# A nanobody against an RlpA-like barrel protein

The target was an RlpA-like double-psi beta-barrel domain-containing protein from Ceratobasidiaceae fungi, possibly just one domain of it.

Target sequence: MKGFFAVATAAVAVLSSVGSSSARSSHEKRVKHTGQMTWYHPPQENDGCGYKVPDGAPAVHVSSKYWRNGENCGQWVNLKANGKQSYGIVTGECKTCPSDGIDTAPLLFNDFGPQDDGLYQCEWNFMKKGWAPADIPECD

Starting nanobody: QVQLQESGGGLVQAGGSLRLSCAASGNISSFLFIGWYRQAPGKEREFVAGIFFGRAFYADSVKGRFTISRDNAKNTVYLQMNSLKPEDTAVYYCAAEEYGSSEYYWGQGTQVTVSS

Co-folded model of the target and the binder:
Amino acid sequence: MKGFFAVATAAVAVLSSVGSSSARSSHEKRVKHTGQMTWYHPPQENDGCGYKVPDGAPAVHVSSKYWRNGENCGQWVNLKANGKQSYGIVTGECKTCPSDGIDTAPLLFNDFGPQDDGLYQCEWNFMKKGWAPADIPECD
Amino acid sequence: QVQLQESGGGLVQAGGSLRLSCAASGNISSFLFIGWYRQAPGKEREFVAGIFFGRAFYADSVKGRFTISRDNAKNTVYLQMNSLKPEDTAVYYCAAEEYGSSEYYWGQGTQVTVSS
Repeated sequence: MKGFFAVATAAVAVLSSVGSSSARSSHEKRVKHTGQMTWYHPPQENDGCGYKVPDGAPAVHVSSKYWRNGENCGQWVNLKANGKQSYGIVTGECKTCPSDGIDTAPLLFNDFGPQDDGLYQCEWNFMKKGWAPADIPECD
Repeated sequence: QVQLQESGGGLVQAGGSLRLSCAASGNISSFLFIGWYRQAPGKEREFVAGIFFGRAFYADSVKGRFTISRDNAKNTVYLQMNSLKPEDTAVYYCAAEEYGSSEYYWGQGTQVTVSS
């Protein structure tokens, strides 16, 4: 049961909605979201995007607000929490997440801290469609 | 459809190294996933290392000791295994998932045995 808590605080989430005032062409700003990052138990079957997600993959589930019937499937997100940064890839929907919350595979959550902490405040944003982290070593 | 052939297994002493290869019959840069699982006797098959959506990732038990890499020109993925421990003894399987498919393709496996 994840029901923790609410916490109250703070979260004035939507407030940033104002950012929608950007009238100009802008390369400069990515839409950033602030919400709680949690972690989920990996599904035993195909994930919400319809493919099998390997154990340990850096996967995330987005809230229903961003799911849009799978439009973000295969898109990377940048995650910053607890003074750390990593990338996750959208593979499914978190139907129980708050609008700007994000739910990560357990091993991705570990990049930020122990799973027993339960959640962290997180700033996150979608990366450009087609972008991927380049970290595979070249072979001889 | 997709064929995967592993090679490079063998017997090695603890602390040693081996490099496994997985040759694929398709263009490996377009696979959604390609990587390695292993299965020790009496245990379930477990993930070791893989490339998923273009990013390498590793099981905690091998991180820092194993490195996955690929050579797109040869359609081959490698697993460099360093600092081997007896607990790494297993049959190592190459596995892949094509974009648009929900099933893995599996190789036949290659035995890695680490003696103490």

The site combined target loops around Tyr51 to Pro58 and Pro133 to Asp140, strand residues including Trp76 and Ile89, and a helix bearing Leu107 and Asp111. Both chains are numbered sequentially, without an antibody scheme, and all mutations were in the binder. Every structure and binding effect here was predicted by computation, not measured.

## 1. R55H and F57R

The R55H/F57R variant was predicted to bind more avidly than the starting design and became the running best. In CDR2, His55 gave up arginine's hydrogen bond to the backbone of target Tyr87 for one to target Asp135, still resting on target Trp76 and Pro133.

Phe57 had lain along the target loop from Pro54 to Pro58. Arg57 kept only Pro58 there, but reached the target helix, hydrogen-bonding to Leu107's backbone and forming a salt bridge with Asp111. Both new side chains thus found acidic partners, and either could have helped.

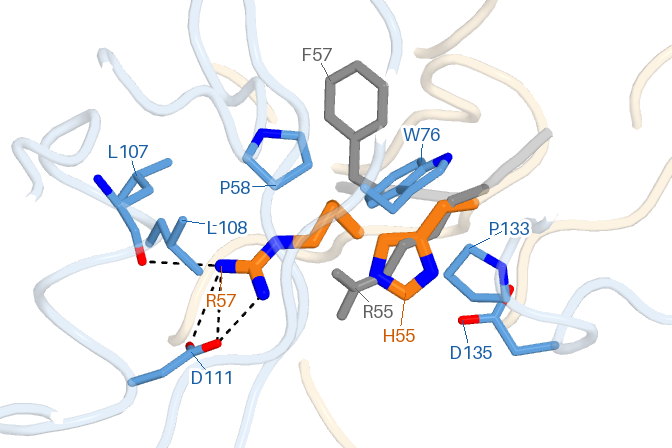
R55H and F57R near target Trp76, Asp111 and Asp135, with old side chains gray, new ones orange and target residues blue. In every panel, a dashed line is a polar contact in that particular model; the text goes by what most predictions agree on, which may be fewer bonds.

## 2. F52Y and E97G

With F52Y and E97G installed, the nanobody was expected to be a far inferior binder, and neither was kept. Tyr52 in CDR2 retained phenylalanine's packing on target Pro54, Ala57 and Pro58, losing Gly56. In CDR3, Gly97 had no side chain to replace glutamate's contact with target Lys52. That loss, or a hydroxyl on a mostly nonpolar patch, may have been responsible.

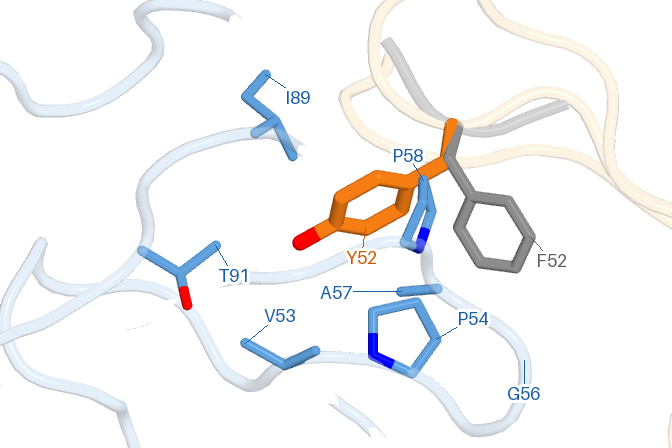
F52Y beside target Pro54, Gly56, Ala57 and Pro58.

## 3. F53P and G54A

Per the model, F53P with G54A probably impaired recognition severely, so the running best stood. Binder Phe53 had packed against target Tyr51 and Ile89, while binder Gly54 grazed the target loop around Asp135. The variant could not be placed reliably. Both mutations restrict the backbone, which may have distorted CDR2.

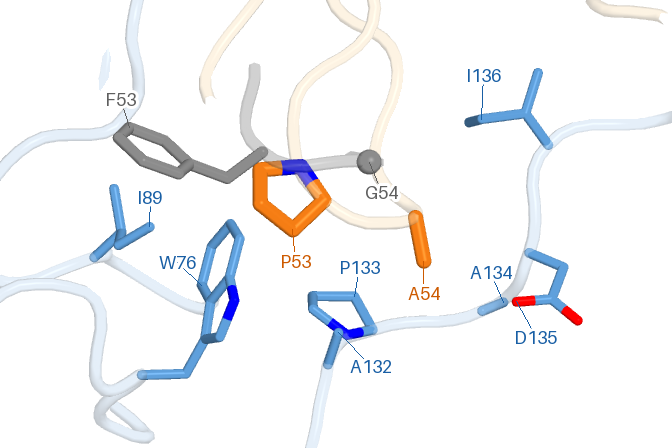
F53P and G54A near target Ile89, Pro133 and Asp135.

## 4. F53L and R57Y

The F53L/R57Y variant was predicted to bind far less avidly than the running best and was dropped. The smaller Leu53 held target Ile89 but lost target Tyr51. Tyr57 lay along target Gly56 to Pro58 and hydrogen-bonded to the backbone of target Asp55, giving up both of arginine's bonds to the helix. A neutral ring cannot replace a salt bridge, a plausible part of the cost.

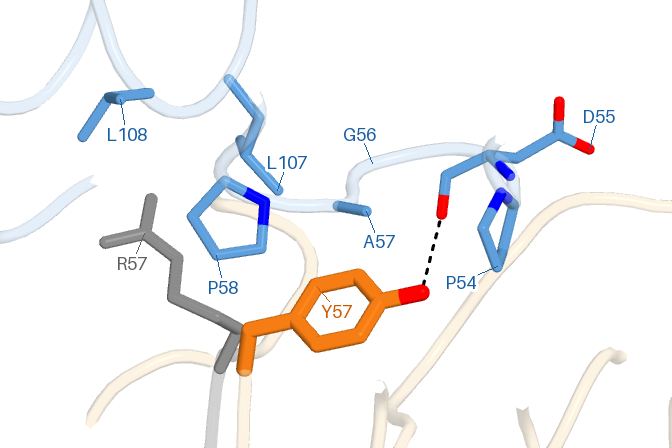
R57Y near target Asp55, Pro58 and Leu107.

## 5. F33M and S102H

With F33M and S102H installed, the model suggested an equivalent binder, and neither was adopted. Met33 in CDR1 covered target Pro54 as phenylalanine had, so an aromatic ring seemed dispensable there. His102 in CDR3 exchanged serine's hydrogen bond to target Asn46 for packing on target Tyr51.

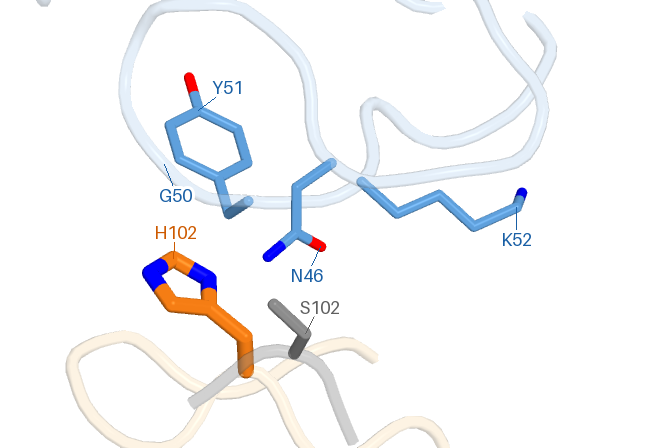
S102H beside target Asn46 and Tyr51.

## 6. L32M and H55R

Per the model, L32M with H55R probably weakened recognition greatly, and both were discarded. Leu32 in CDR1 had touched target Tyr51 and Pro54, and His55 had bonded to target Asp135. No trustworthy binding arrangement emerged. Arg55 had been accommodated in the starting design, so the earlier contacts did not readily explain this.

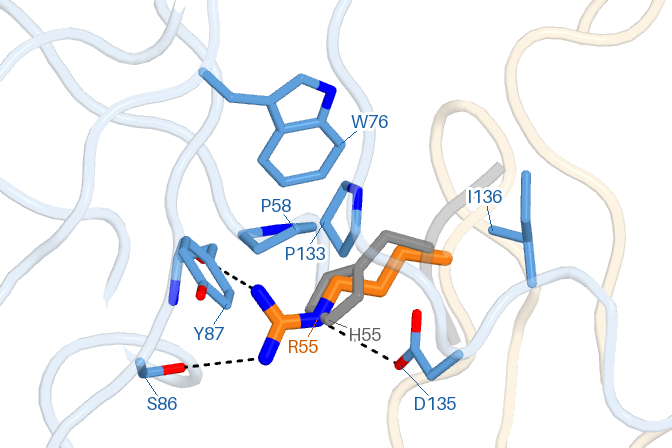
H55R near target Trp76, Pro133 and Asp135.

## 7. F53G and E97Q

The F53G/E97Q variant was predicted to bind less avidly than the running best and was set aside. Gly53 lost the ring's packing on target Tyr51 and Ile89, merely brushing target Ala132. Gln97 replaced glutamate's packing on target Lys52 with a hydrogen bond to that residue's backbone, and also touched target Pro54. The missing ring looked the likelier liability.

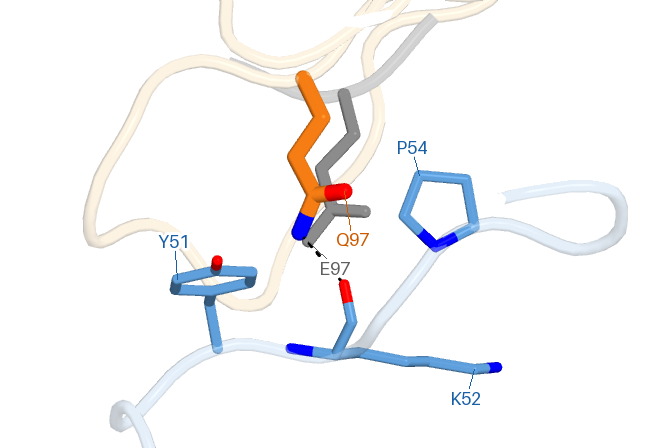
E97Q beside target Tyr51, Lys52 and Pro54.

## 8. F52W and R57Y

With F52W and R57Y installed, the computed result was an inferior binder, so neither was retained. The larger Trp52 reached further than phenylalanine, adding target Val53, Ala59, Ile89 and Thr91. Tyr57 again traded the helix for the loop, and binder Leu32 lost its contacts. Broader hydrophobic packing apparently did not offset these losses.

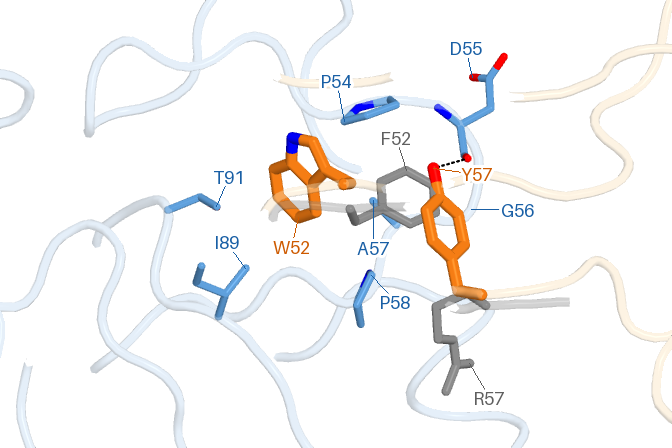
F52W and R57Y near target Pro54 to Pro58, Ile89 and Thr91.

## 9. F52L and H55M

Per the model, F52L with H55M probably impaired recognition sharply, leaving the running best in place. The variant's position on the target was uncertain. Leucine lacks the flat face Phe52 had laid against target Pro54 and Pro58, and methionine cannot reproduce histidine's hydrogen bond to target Asp135. Either might have mattered.

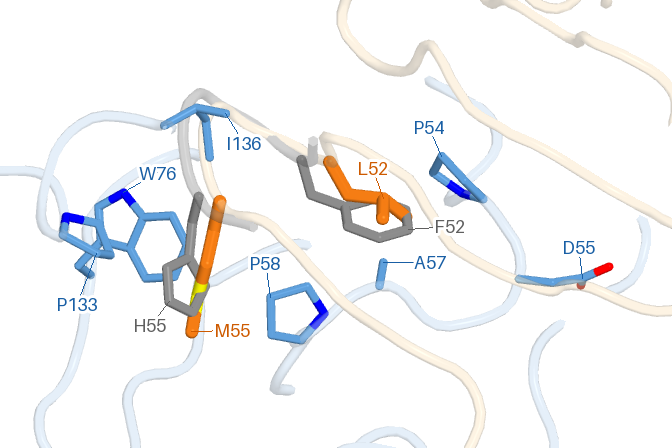
F52L and H55M near target Pro54, Pro58 and Trp76.

## 10. F53P and Y104G

The F53P/Y104G variant was expected to bind far less avidly than the running best and went no further. The mutations removed two rings: Phe53 from target Tyr51 and Ile89, and CDR3's Tyr104 from target Pro54. As in variant 3, no dependable complex was found, casting suspicion on the shared proline.

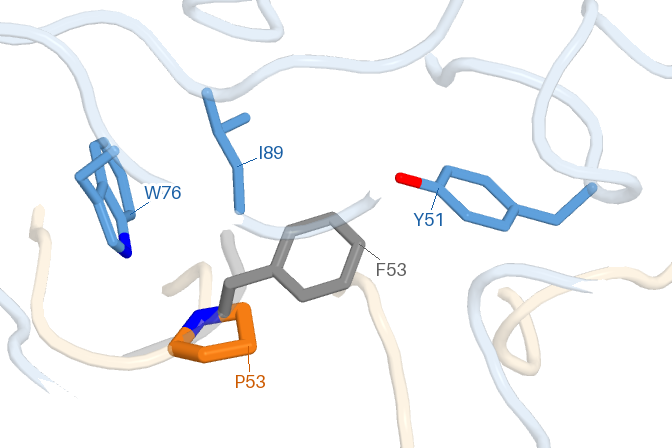
F53P near target Tyr51, Trp76 and Ile89, with the variant overlaid on the earlier design's pose.

## 11. F53G and H55T

With F53G and H55T installed, the prediction was a much poorer binder, and both were rejected. Thr55 preserved histidine's packing on target Trp76 and Pro133 and its hydrogen bond to target Asp135. Gly53 made no lasting contact, again implicating the lost ring, although the drop was larger than in variant 7, so its partner mutation probably mattered too.

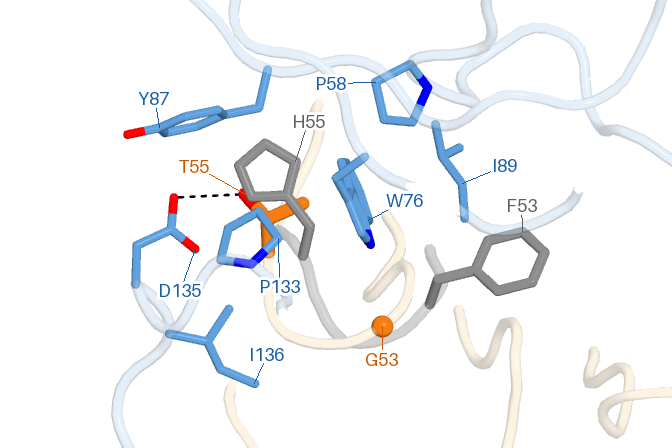
H55T and F53G near target Trp76, Ile89 and Asp135.

## 12. L32N and Y104M

Per the model, L32N with Y104M probably left recognition intact, and the running best was unchanged. Asn32 only skimmed target Tyr51 and lost target Pro54, suggesting that leucine's packing contributed little. Met104 took over tyrosine's place on target Pro54, which again seemed to accept a flexible nonpolar chain.

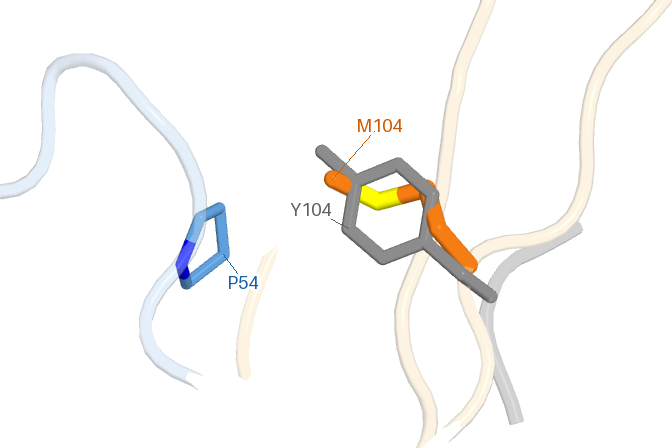
Y104M beside target Pro54.

## 13. F53W and R57W

The F53W/R57W variant was predicted to bind far less avidly than the running best and was not kept. Trp53 added packing on target Gly74 and Trp76, plus hydrogen bonds to target Tyr51 and Trp76. Trp57 settled on the target loop, bonding to Gly56's backbone but abandoning the helix. The lost salt bridge to target Asp111 may have outweighed these gains.

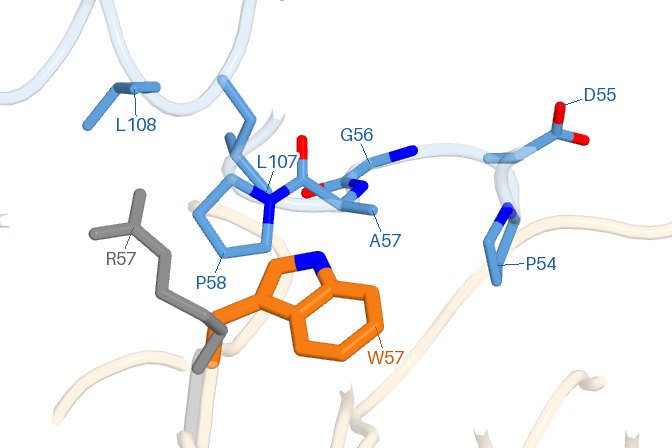
R57W near target Pro54 to Pro58 and Leu107.

## 14. E97P and G100A

With E97P and G100A installed, the modelled binder was far inferior, and neither carried forward. Pro97 scarcely reached target Lys52, where glutamate had packed, and Ala100 added only a glancing contact with target Asn46. Framework Arg70 also lost its salt bridge to target Glu138. Stiffening CDR3 may have shifted the wider interface.

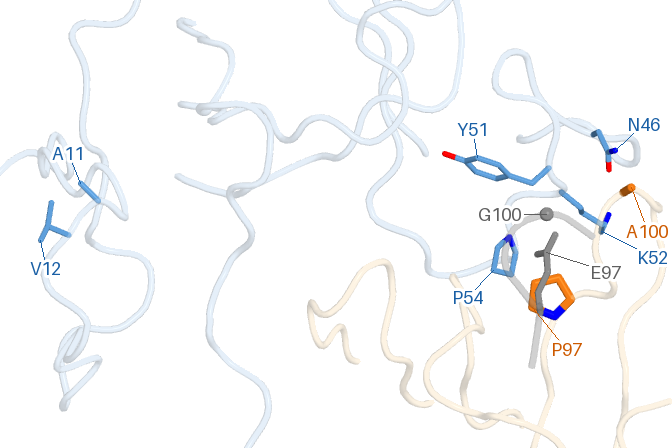
E97P and G100A near target Asn46, Lys52 and Pro54.

## 15. G54R and E97Q

Per the model, G54R with E97Q probably enhanced recognition, and this variant became the running best. Where glycine had hardly touched, Arg54 packed on target Ala134 and made a backbone-to-backbone hydrogen bond with target Asp135. Gln97 repeated its contacts from variant 7, its amide bonding to the backbone of target Lys52, now with Phe53 present. Each mutation added a hydrogen bond, so neither could take sole credit.

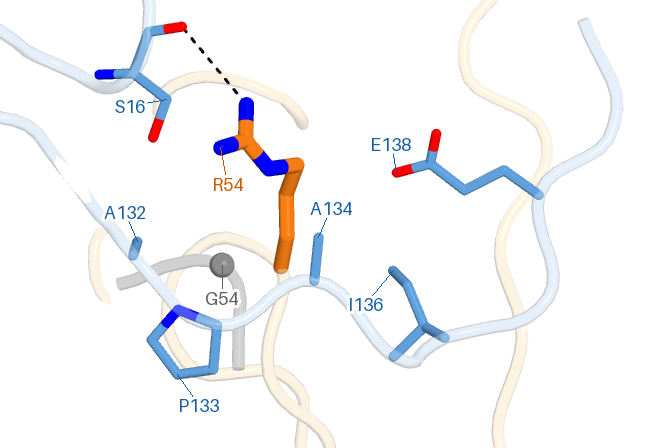
G54R beside target Pro133, Ala134 and Ile136.

## 16. L32R and S101D

The L32R/S101D variant was predicted to bind more avidly than the running best and replaced it. Arg32 kept leucine's contact with target Tyr51 but not Pro54, while Asp101 in CDR3, like serine, only grazed target Tyr51. Neighboring binder Ser102 gained a backbone hydrogen bond with target Lys52, though some packing was lost elsewhere. The mutated residues' own contacts did not explain the gain.

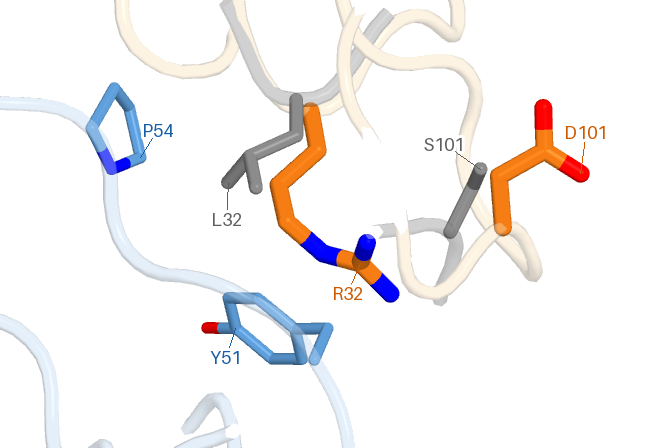
L32R and S101D near target Tyr51 and Pro54.

## 17. F52W and R57Y

With F52W and R57Y installed on this newer background, the model indicated a far inferior binder, and the running best remained. Trp52 again spread widely, reaching target Tyr51, Val53 and Ile89, and Tyr57 left the helix. Binder Arg54 also lost its hold on target Ala134 and Asp135, perhaps explaining the steeper fall than in variant 8.

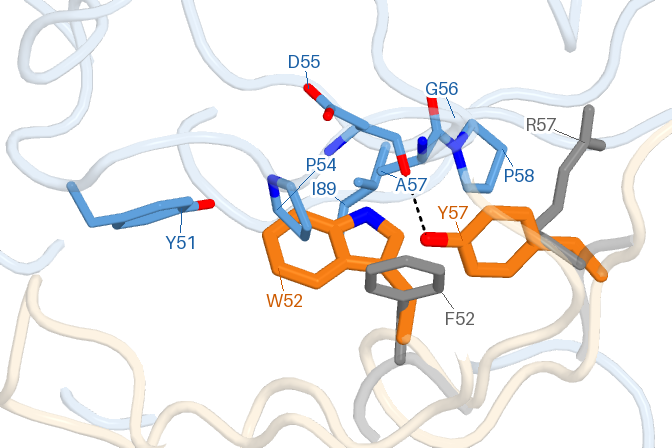
F52W and R57Y near target Tyr51, Pro58 and Ile89, with the old binder overlaid on the new pose.

## 18. R32Y and I51V

Per the model, R32Y with I51V probably left recognition about the same, and neither was adopted. Tyr32 added a hydrogen bond to target Tyr51 and packing on target Pro54, while Val51 in CDR2 touched target Ile136 as isoleucine had. Binder Ser102 lost its backbone bond to target Lys52, possibly offsetting the additions.

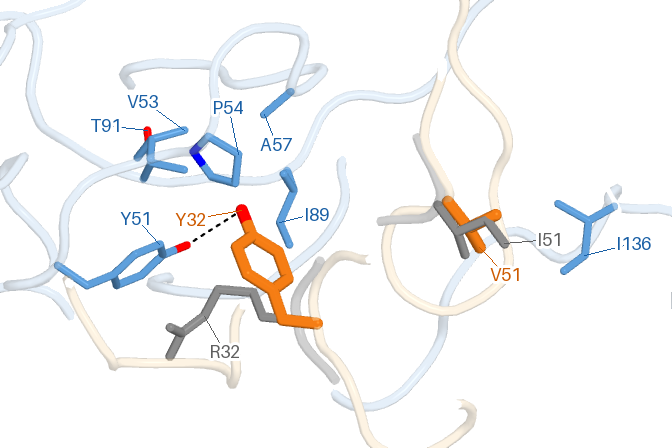
R32Y and I51V near target Tyr51, Pro54 and Ile136.

## The final design

Variant 16 was the overall best, predicted to bind far better than the start, with a confidently modelled interface. It carried L32R, G54R, R55H, F57R, E97Q and S101D.

Final sequence: QVQLQESGGGLVQAGGSLRLSCAASGNISSFRFIGWYRQAPGKEREFVAGIFFRHARYADSVKGRFTISRDNAKNTVYLQMNSLKPEDTAVYYCAAQEYGDSEYYWGQGTQVTVSS

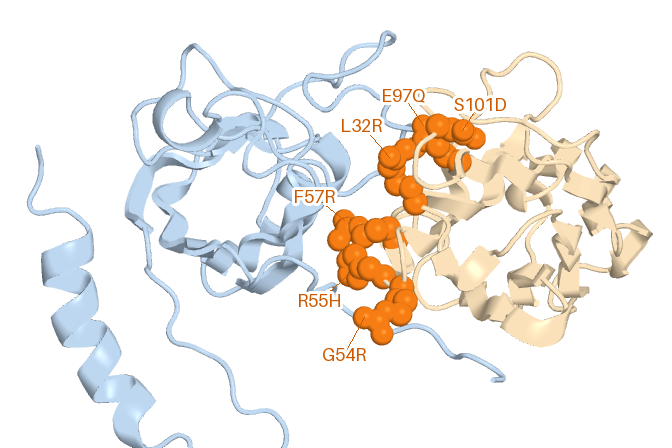
The final complex, with the target pale blue, the binder pale orange and side chains differing from the start as orange spheres.

## What this target wants

The predictions favored a CDR2 with a nonpolar center and polar anchors: Phe52 on target Gly56 to Pro58, Phe53 on target Ile89, Arg54 and His55 along target Pro133 to Asp135, and a long cationic Arg57 reaching target Asp111. Gln97 and Ser102 in CDR3 bonded to target Lys52. The unmutated framework contributed too, with Tyr37 and Phe47 at target Asp55, Lys63 at target Asp111, and Arg70 along target Ile136 to Cys139.

Binder position 32 accepted varied side chains, 33 and 104 tolerated methionine, and 51 tolerated valine. The predictions disfavored replacing either CDR2 phenylalanine or His55, an aromatic ring at 57, and glycine or proline at 97. Because mutations always came in pairs, these preferences remain inferences, but added bulk repeatedly failed to compensate when the link to the target's helix was lost.